How does a protein grip a surface that is part exposed backbone, part polar helix? The site considered here, on a CYTH domain-containing protein from Clostridia, offers the edge of a strand beside a helix rich in amides and charges, with a few greasy side chains among them. A binder must make up for every hydrogen bond to water that it displaces. Our binder is a 122-residue nanobody, numbered sequentially along its chain rather than by an antibody scheme. Every structure and binding outcome below is a computational prediction, and none is a measurement.

The target sequence: MNKEIERKFAVKYLPENLNVESIVHIKQAFIYRDKLTLIRIRDIKESYPKDKQIYIYTLKTKGDIEYNNNYDVAKKYEIENEIDKELFDKLIKNKISNIIEKTRIKIPIENNLKVEIDIYYDYLEGLLTAEIEFPNEELANKFQKPAWLGKELGYKKLSNRKLAEMTKDEWQKEVTKEMIENNNIIIKQLKDNYNIK

The starting nanobody: QVQLQESGGGLVQAGGSLRLSCAASGTTDGITLMGWYRQAPGKEREFVATINRDGDPLYADSVKGRFTISRDNAKNTVYLQMNSLKPEDTAVYYCAVSIVRRPPGLTLRIYWGQGTQVTVSS

Co-folded model of the target and the binder:
Amino acid sequence: MNKEIERKFAVKYLPENLNVESIVHIKQAFIYRDKLTLIRIRDIKESYPKDKQIYIYTLKTKGDIEYNNNYDVAKKYEIENEIDKELFDKLIKNKISNIIEKTRIKIPIENNLKVEIDIYYDYLEGLLTAEIEFPNEELANKFQKPAWLGKELGYKKLSNRKLAEMTKDEWQKEVTKEMIENNNIIIKQLKDNYNIK
Amino acid sequence: QVQLQESGGGLVQAGGSLRLSCAASGTTDGITLMGWYRQAPGKEREFVATINRDGDPLYADSVKGRFTISRDNAKNTVYLQMNSLKPEDTAVYYCAVSIVRRPPGLTLRIYWGQGTQVTVSS
Repeated sequence: MNKEIERKFAVKYLPENLNVESIVHIKQAFIYRDKLTLIRIRDIKESYPKDKQIYIYTLKTKGDIEYNNNYDVAKKYEIENEIDKELFDKLIKNKISNIIEKTRIKIPIENNLKVEIDIYYDYLEGLLTAEIEFPNEELANKFQKPAWLGKELGYKKLSNRKLAEMTKDEWQKEVTKEMIENNNIIIKQLKDNYNIK
Repeated sequence: QVQLQESGGGLVQAGGSLRLSCAASGTTDGITLMGWYRQAPGKEREFVATINRDGDPLYADSVKGRFTISRDNAKNTVYLQMNSLKPEDTAVYYCAVSIVRRPPGLTLRIYWGQGTQVTVSS
């Protein structure tokens, strides 16, 4: 069983030293959703450390996640498989959401954690997020963000699942000026430094 | 060892002009971004302008139309032409350059100059 424990932050500025593990370009959409089940497909093109193209099909079984000291926590199940381009092209025609297009930059930090900086495109242009996945709740609760990360974003409103169902006007209403005021500068810095188109 | 040499600061009357220069030396890697930040007393350092390798600039809203950034790639030098100066432009101006180094990993380094004082009297 997989638990997903994530925290999502704005980006305040680029730090003086930044080590990049990988750069990938992602196009993703949901192709199925019911009360219990969510199916996503992704087109992933890695440009660093090497050129690589993969397509991924992900099935998630939605369950209640309960944080309670008195009984077991309900878990989500996730199954992920690589698929070929022909199957991806057929499945994307049945999408039930907007396509999210983003560049993801993965940056290792202390405690074997990684920051995933997402630069969004198309109807999400101007959005910039930093996500960290934690191995457990204790580490997530104790995490002290580095100074270059900004305010924590509300994951319930700005998750990729939610963003895929929003219009441009809708997601722009969910952010404050403080959350995004430096985004155009930081996005340009990232694109220019890493030759991201 | 990357070194940045800033020049061109000083005292000027409101409405006047100054031109800042910053020359980068001590690198074999290509400089991706060159830019300027500023810090007034009691305030946080703020972005002023940046320019990429292709000459594409970006400006803070507070300086658009008054400041012009340019770079000379052959000299690894960035310039900031500051026109129609206001007392609010008074600050220490810092040159910043970004270098991305290839293997063994992809590493961004940002280097800062020592700063040059610009004072705009009313």

In the starting model, the nanobody's CDR3 loop runs along target residues 16 to 20, pairing backbone with backbone. CDR1, CDR2 and part of the framework face the target helix carrying I185, K188, Q189, D192, N193 and Y194. Each round mutates the nanobody and compares the result with the working design, the best one so far.

Problem: Is the effect of S98W on predicted affinity enhancing, neutral or detrimental?

Solution: Enhancing, by a large margin. In CDR3, the small serine only grazes target N193, whereas tryptophan rests against it. Binder L33 gives up its own contact with N193, and binder L106 its packing against target V20. The broad indole plausibly covers the asparagine well enough to outweigh both losses. S98W enters the working design.

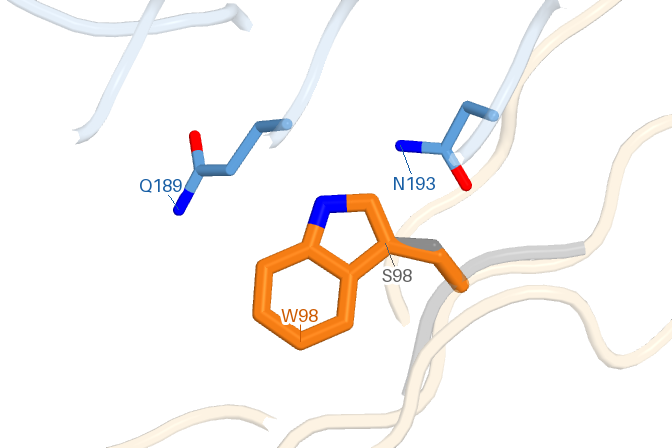
S98W near target Q189 and N193, with the old side chain in gray, the new one in orange and target residues in blue. These views use one predicted model apiece and draw its polar contacts as dashes; the description keeps to bonds found in a majority of the models.

Problem: Does L106N leave predicted binding unchanged?

Solution: No, it drops sharply. This CDR3 leucine lies against target Y48 and Y194 while its backbone hydrogen-bonds to V20 and Y48. Asparagine retains only the packing against Y48, and farther along, binder I110 and W112 lose their hydrogen bonds to target E16. A polar amide seems a poor substitute between aromatic rings, and the disturbance appears to travel along the loop. Leucine stays.

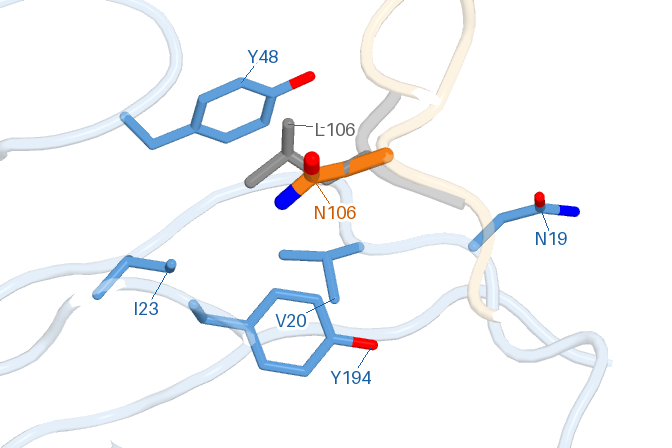
L106N with target N19, V20, I23, Y48 and Y194.

Problem: How would you characterise the effect of L108V on binding?

Solution: Strongly unfavourable in the prediction. Binder L108, in CDR3, pairs its backbone with target L18 and touches both L18 and N193, linking strand to helix. With valine, the complex cannot be modelled reliably, so there are no new contacts to interpret. Perhaps the shorter side chain cannot span that gap. The mutation is dropped.

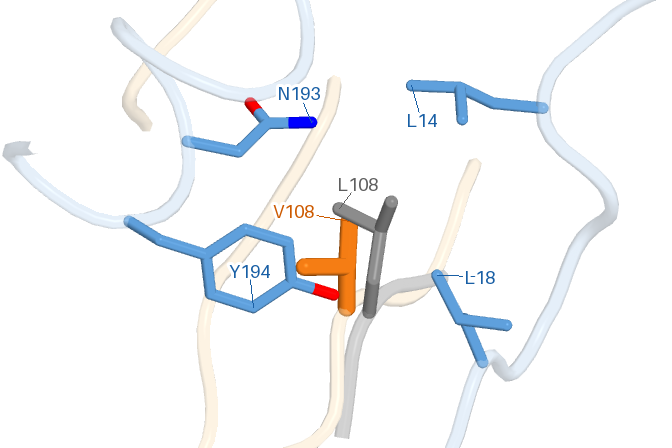
L108V with target L14, L18, N193 and Y194.

Problem: Could T32Y/R109H give the nanobody a tighter hold?

Solution: No, the predicted hold is far looser. Binder T32 in CDR1 hydrogen-bonds to target N193, and R109 in CDR3 does the same with target N17. The double mutant has no trustworthy placement on the target. It alters polar contacts on both helix and strand, so we cannot say which mutation matters more. Neither is kept.

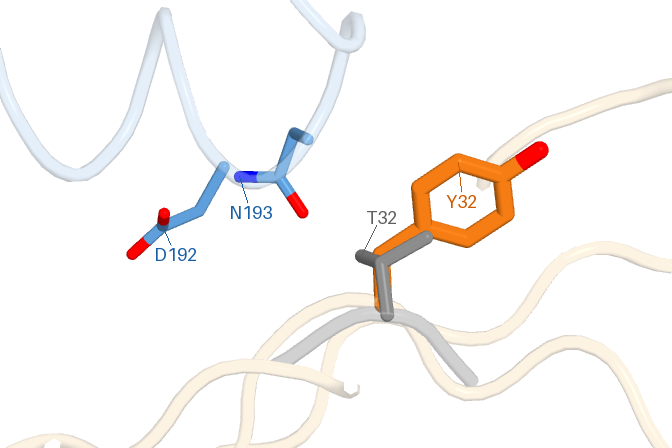
T32Y near target D192 and N193, with the variant laid onto the earlier design's pose.

Problem: Is P57G/T107G an improvement over the working design?

Solution: No, it is predicted to be a long step backward. Binder P57 in CDR2 brushes target K188, and glycine loses even that. In CDR3, position 107 skims target L18 and N19 with either residue. Such faint contacts do not explain the result. Glycines may make the loops more flexible and costlier to order, though neither mutation is tested alone. Both are discarded.

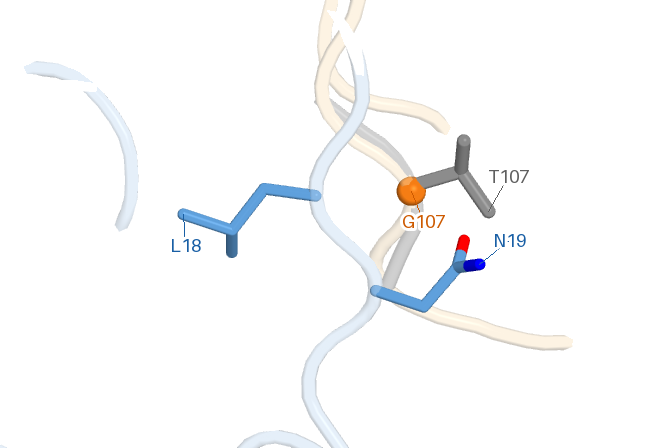
T107G beside target L18 and N19.

Problem: Does L33F weaken the nanobody's hold?

Solution: Yes, the modelled hold is greatly reduced. The CDR1 leucine sits against Q189 and D192 on the target helix. With phenylalanine, the nanobody binds in a different orientation, and the ring meets target Y57, L59, I79 and E80. A likely reading is that the original spot accommodates a rigid ring poorly. L33 remains.

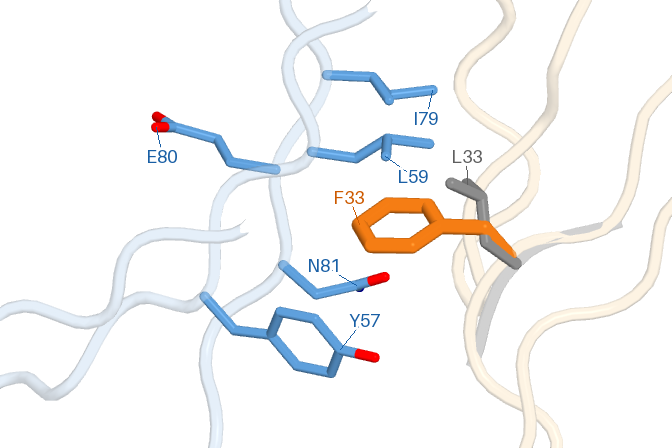
L33F with target Y57, L59, I79, E80 and N81, the old binder laid onto the new pose.

Problem: Would you class G105A as enhancing, neutral or detrimental?

Solution: Neutral, as far as predicted affinity goes. The CDR3 glycine makes a backbone hydrogen bond to target Y48, which alanine only brushes. Meanwhile, binder L106 regains its packing against target V20. The loss and the gain may roughly cancel, and the working design keeps glycine.

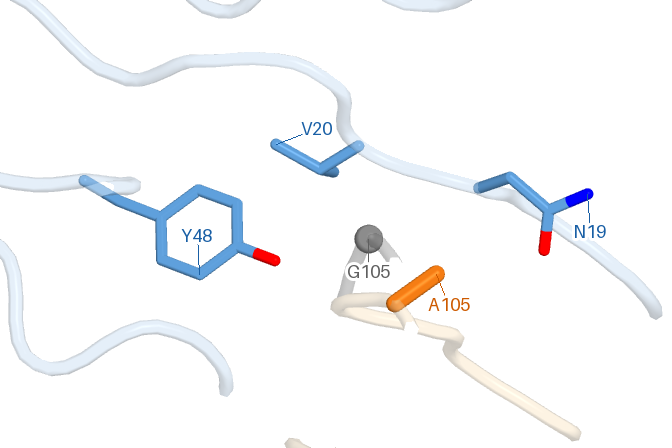
G105A near target N19, V20 and Y48.

Problem: Is binding the same after T32H?

Solution: No, it is predicted to go down. Histidine still touches target N193 but lacks threonine's hydrogen bond. CDR3 also readjusts: binder T107 gains contact with target N17, and L108 with L14 and N17, while the hydrogen bonds from binder L106 to target Y48 and from I110 and W112 to E16 disappear. The small hydroxyl apparently suits N193 better than an imidazole does, so threonine stays.

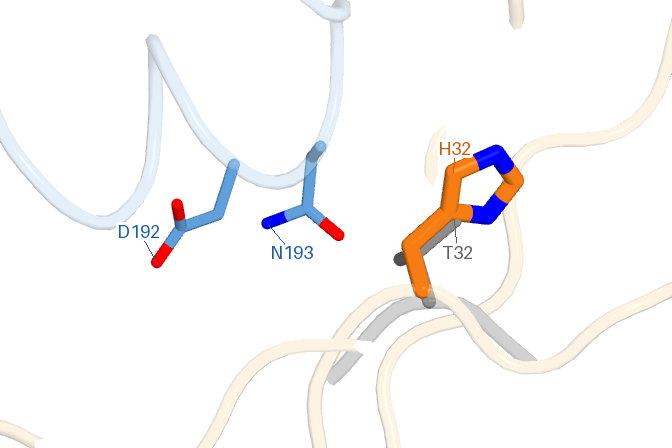
T32H beside target D192 and N193.

Problem: What does W98P do to binding?

Solution: Predicted binding suffers badly. The tryptophan's contact with target N193 vanishes, and the nanobody settles elsewhere, with proline against target I39. Proline has no backbone NH and restricts the chain's shape, so it may distort the base of CDR3 as well as uncovering N193. W98 is retained.

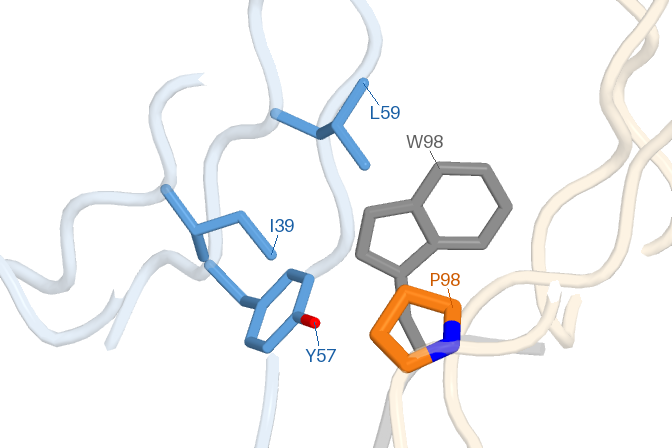
W98P with target I39, Y57 and L59, the old binder laid onto the new pose.

Problem: Might L58N tighten the grip on the target?

Solution: Yes, the predicted grip is tighter. In CDR2, leucine touches target I185 and K188, while asparagine touches only K188. The contacts alone do not account for the gain, since nothing new forms. One possibility is that an amide is more comfortable than a hydrocarbon beside a charged, water-exposed lysine. L58N joins S98W in the working design.

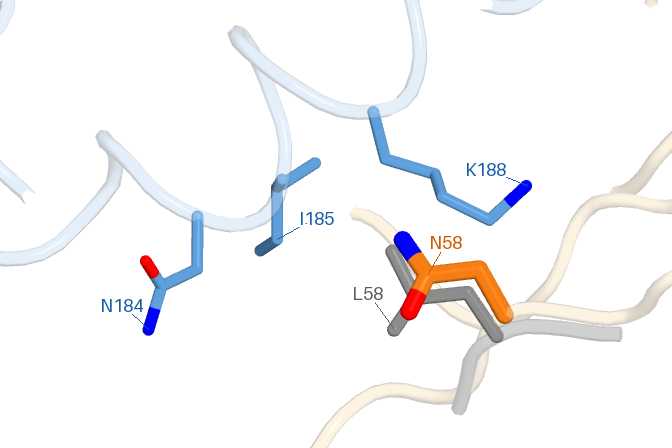
L58N next to target N184, I185 and K188.

Problem: Does P104G improve on the working design?

Solution: No, the two are predicted to be on par. Neither residue makes a lasting contact with the target from this CDR3 position. Binder W112 picks up packing against target E16, without a noticeable benefit. Proline stays.

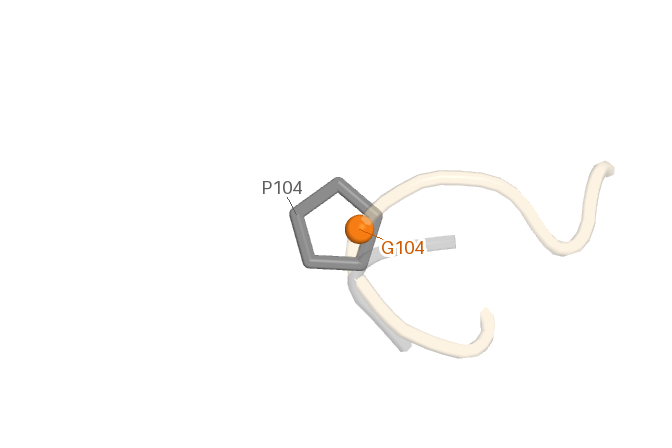
P104G, with no target residue close enough to be drawn.

Problem: Is the hold on the target reduced by N52R?

Solution: Yes, the computed hold is much weaker. Binder N52 in CDR2 lies against target D192 and hydrogen-bonds to it. Arginine could in principle form a salt bridge there, yet it finds no stable partner. The nanobody shifts, separating binder V100 from target Y194 and breaking the bond from binder R109 to target N17. Arginine is probably too long for a position this close to the helix, and it is rejected.

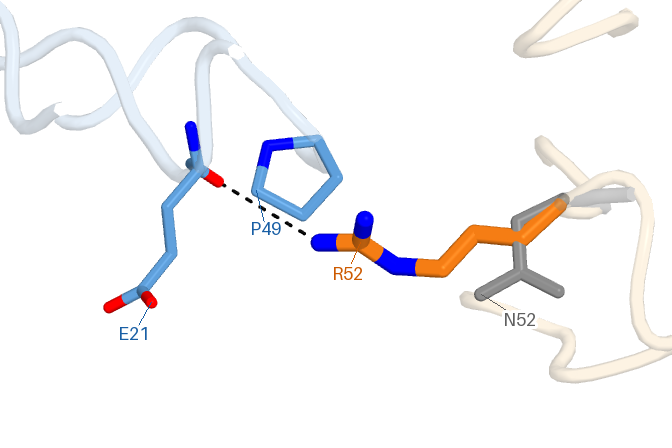
N52R with target E21 and P49, the old binder laid onto the new pose.

Problem: Enhancing, neutral or detrimental: where does V100N/R109K fall?

Solution: Heavily detrimental to predicted affinity. Both positions are in CDR3. Valine touches target N193 and Y194, while asparagine keeps Y194 and hydrogen-bonds to the backbone of N193. Lysine reaches target N17 but without arginine's hydrogen bond. The cost could come from burying an amide, from losing the guanidinium group, or from both. The pair is dropped.

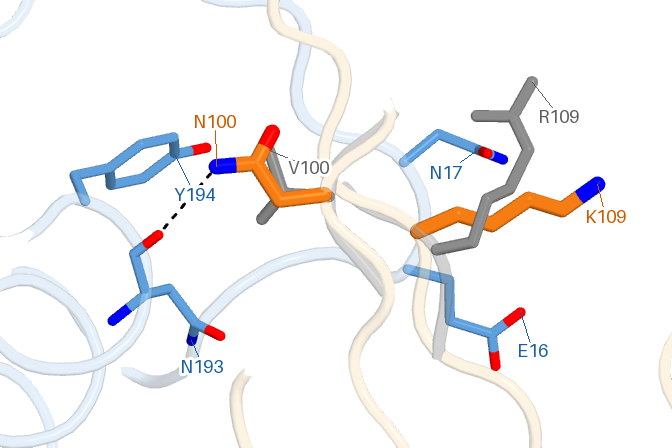
V100N/R109K with target E16, N17, N193 and Y194.

Problem: Does L33W leave binding where it was?

Solution: No, it falls steeply in the model. Leucine here contacts target Q189, D192 and N193. Tryptophan trades N193 for K188 and adds a hydrogen bond to D192, but its neighbours pay. Binder Y37 loses its hydrogen bond to target Q189, F47 its contact with I185, and N52 its packing against D192. The bulky ring seems to crowd them away from the helix, in keeping with the phenylalanine result. Leucine stays.

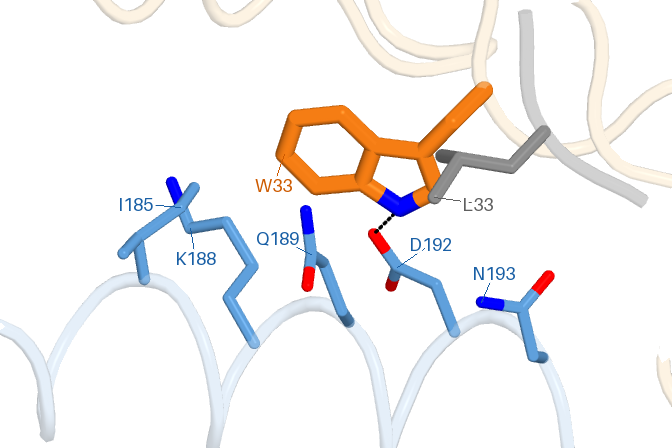
L33W with target I185, K188, Q189, D192 and N193.

Problem: How does L106I affect binding?

Solution: Very unfavourably, by prediction. Isoleucine keeps leucine's backbone pairing with target V20 and its packing against V20, Y48 and Y194, and even makes a backbone hydrogen bond to Y48. The only contact lost is between binder V100 and target Y194, which hardly explains so large a drop. Together with L106N, this suggests that the position needs leucine's shape as well as its greasiness. L106 is kept.

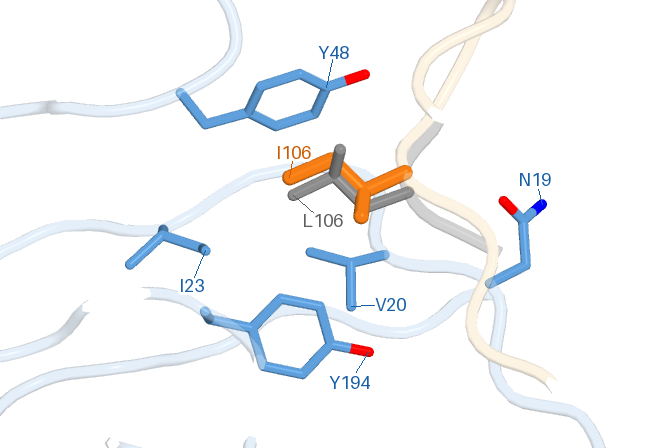
L106I with target N19, V20, I23, Y48 and Y194.

Problem: Could D29S/W98N make the nanobody hold on more tightly?

Solution: Yes, a tighter hold is predicted. Position 29 in CDR1 has no persistent target contact with either residue. At 98, asparagine preserves the packing against target N193 and adds a hydrogen bond to it. Binder E44 gains a salt bridge with target K12, I110 touches target L14, and W112 rests against E16, while binder L108 lets go of N193. Amide pairing is an appealing explanation, but removing the charge at 29 may also matter, so the credit belongs to the pair. Both enter the working design.

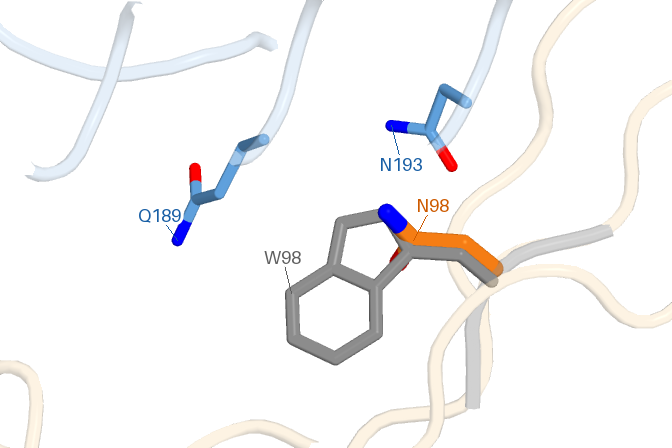
W98N beside target Q189 and N193.

Problem: In this new background, is P104G an improvement?

Solution: No, predicted binding is about level. Proline now grazes target Y48, and glycine gives up that touch at no evident cost. The position again looks tolerant, and the working design is unchanged.

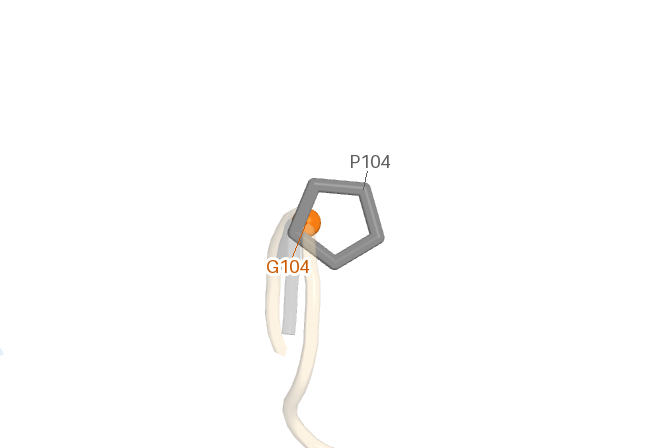
P104G in the updated design, with no target residue near enough to be drawn.

Problem: Does L33N loosen the hold on the target?

Solution: Yes, the predicted hold is reduced, though less severely than with the aromatic residues. Leucine touches target Q189 and D192, whereas asparagine touches only D192 and gains no hydrogen bond. Even on this polar helix, a medium-sized hydrocarbon seems to fit best among the residues tried. The mutation is not kept.

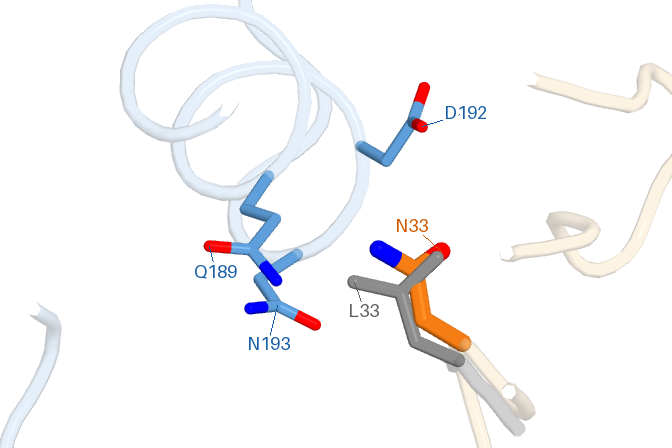
L33N with target Q189, D192 and N193.

The best design overall carries D29S/L58N/S98N relative to the start. It is predicted to bind far better than the starting nanobody, with a confidently modelled interface.

Its sequence: QVQLQESGGGLVQAGGSLRLSCAASGTTSGITLMGWYRQAPGKEREFVATINRDGDPNYADSVKGRFTISRDNAKNTVYLQMNSLKPEDTAVYYCAVNIVRRPPGLTLRIYWGQGTQVTVSS

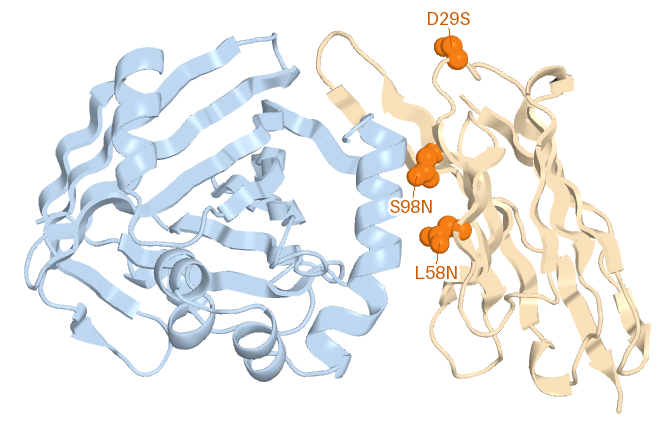
The final complex, with the target in pale blue, the binder in pale orange and side chains that differ from the start as orange spheres.

So what does this target want? Along its strand, the predictions favour a CDR3 whose backbone pairs with target V20, L18 and E16 through binder L106, L108 and I110. Leucine is preferred at both 106 and 108, with L106 reaching the target tyrosines Y48 and Y194. Around this core, the final model has binder V100 against target N193 and Y194, R102 at Y48 and P49, R109 bonded to N17, W112 bonded to E16, and E44 paired with K12.

On the helix, the predictions favour compact polar side chains: binder T32 and N98 (the latter tested alongside S29) bonding to target N193, N52 bonding to D192, and N58 beside K188. Position 33 does best as leucine, which leaves binder Y37 bonded to target Q189 and F47 against I185.

The models argue against aromatic rings or asparagine at binder position 33, histidine at 32, arginine at 52, proline at 98, asparagine or isoleucine at 106, and valine at 108. They also disfavour the paired glycines at 57 and 107, and both double mutants that replace R109. Positions 104 and 105 tolerate the small changes tried. Elsewhere, a new hydrogen bond is no guarantee of better predicted binding, especially when it costs the neighbours their contacts.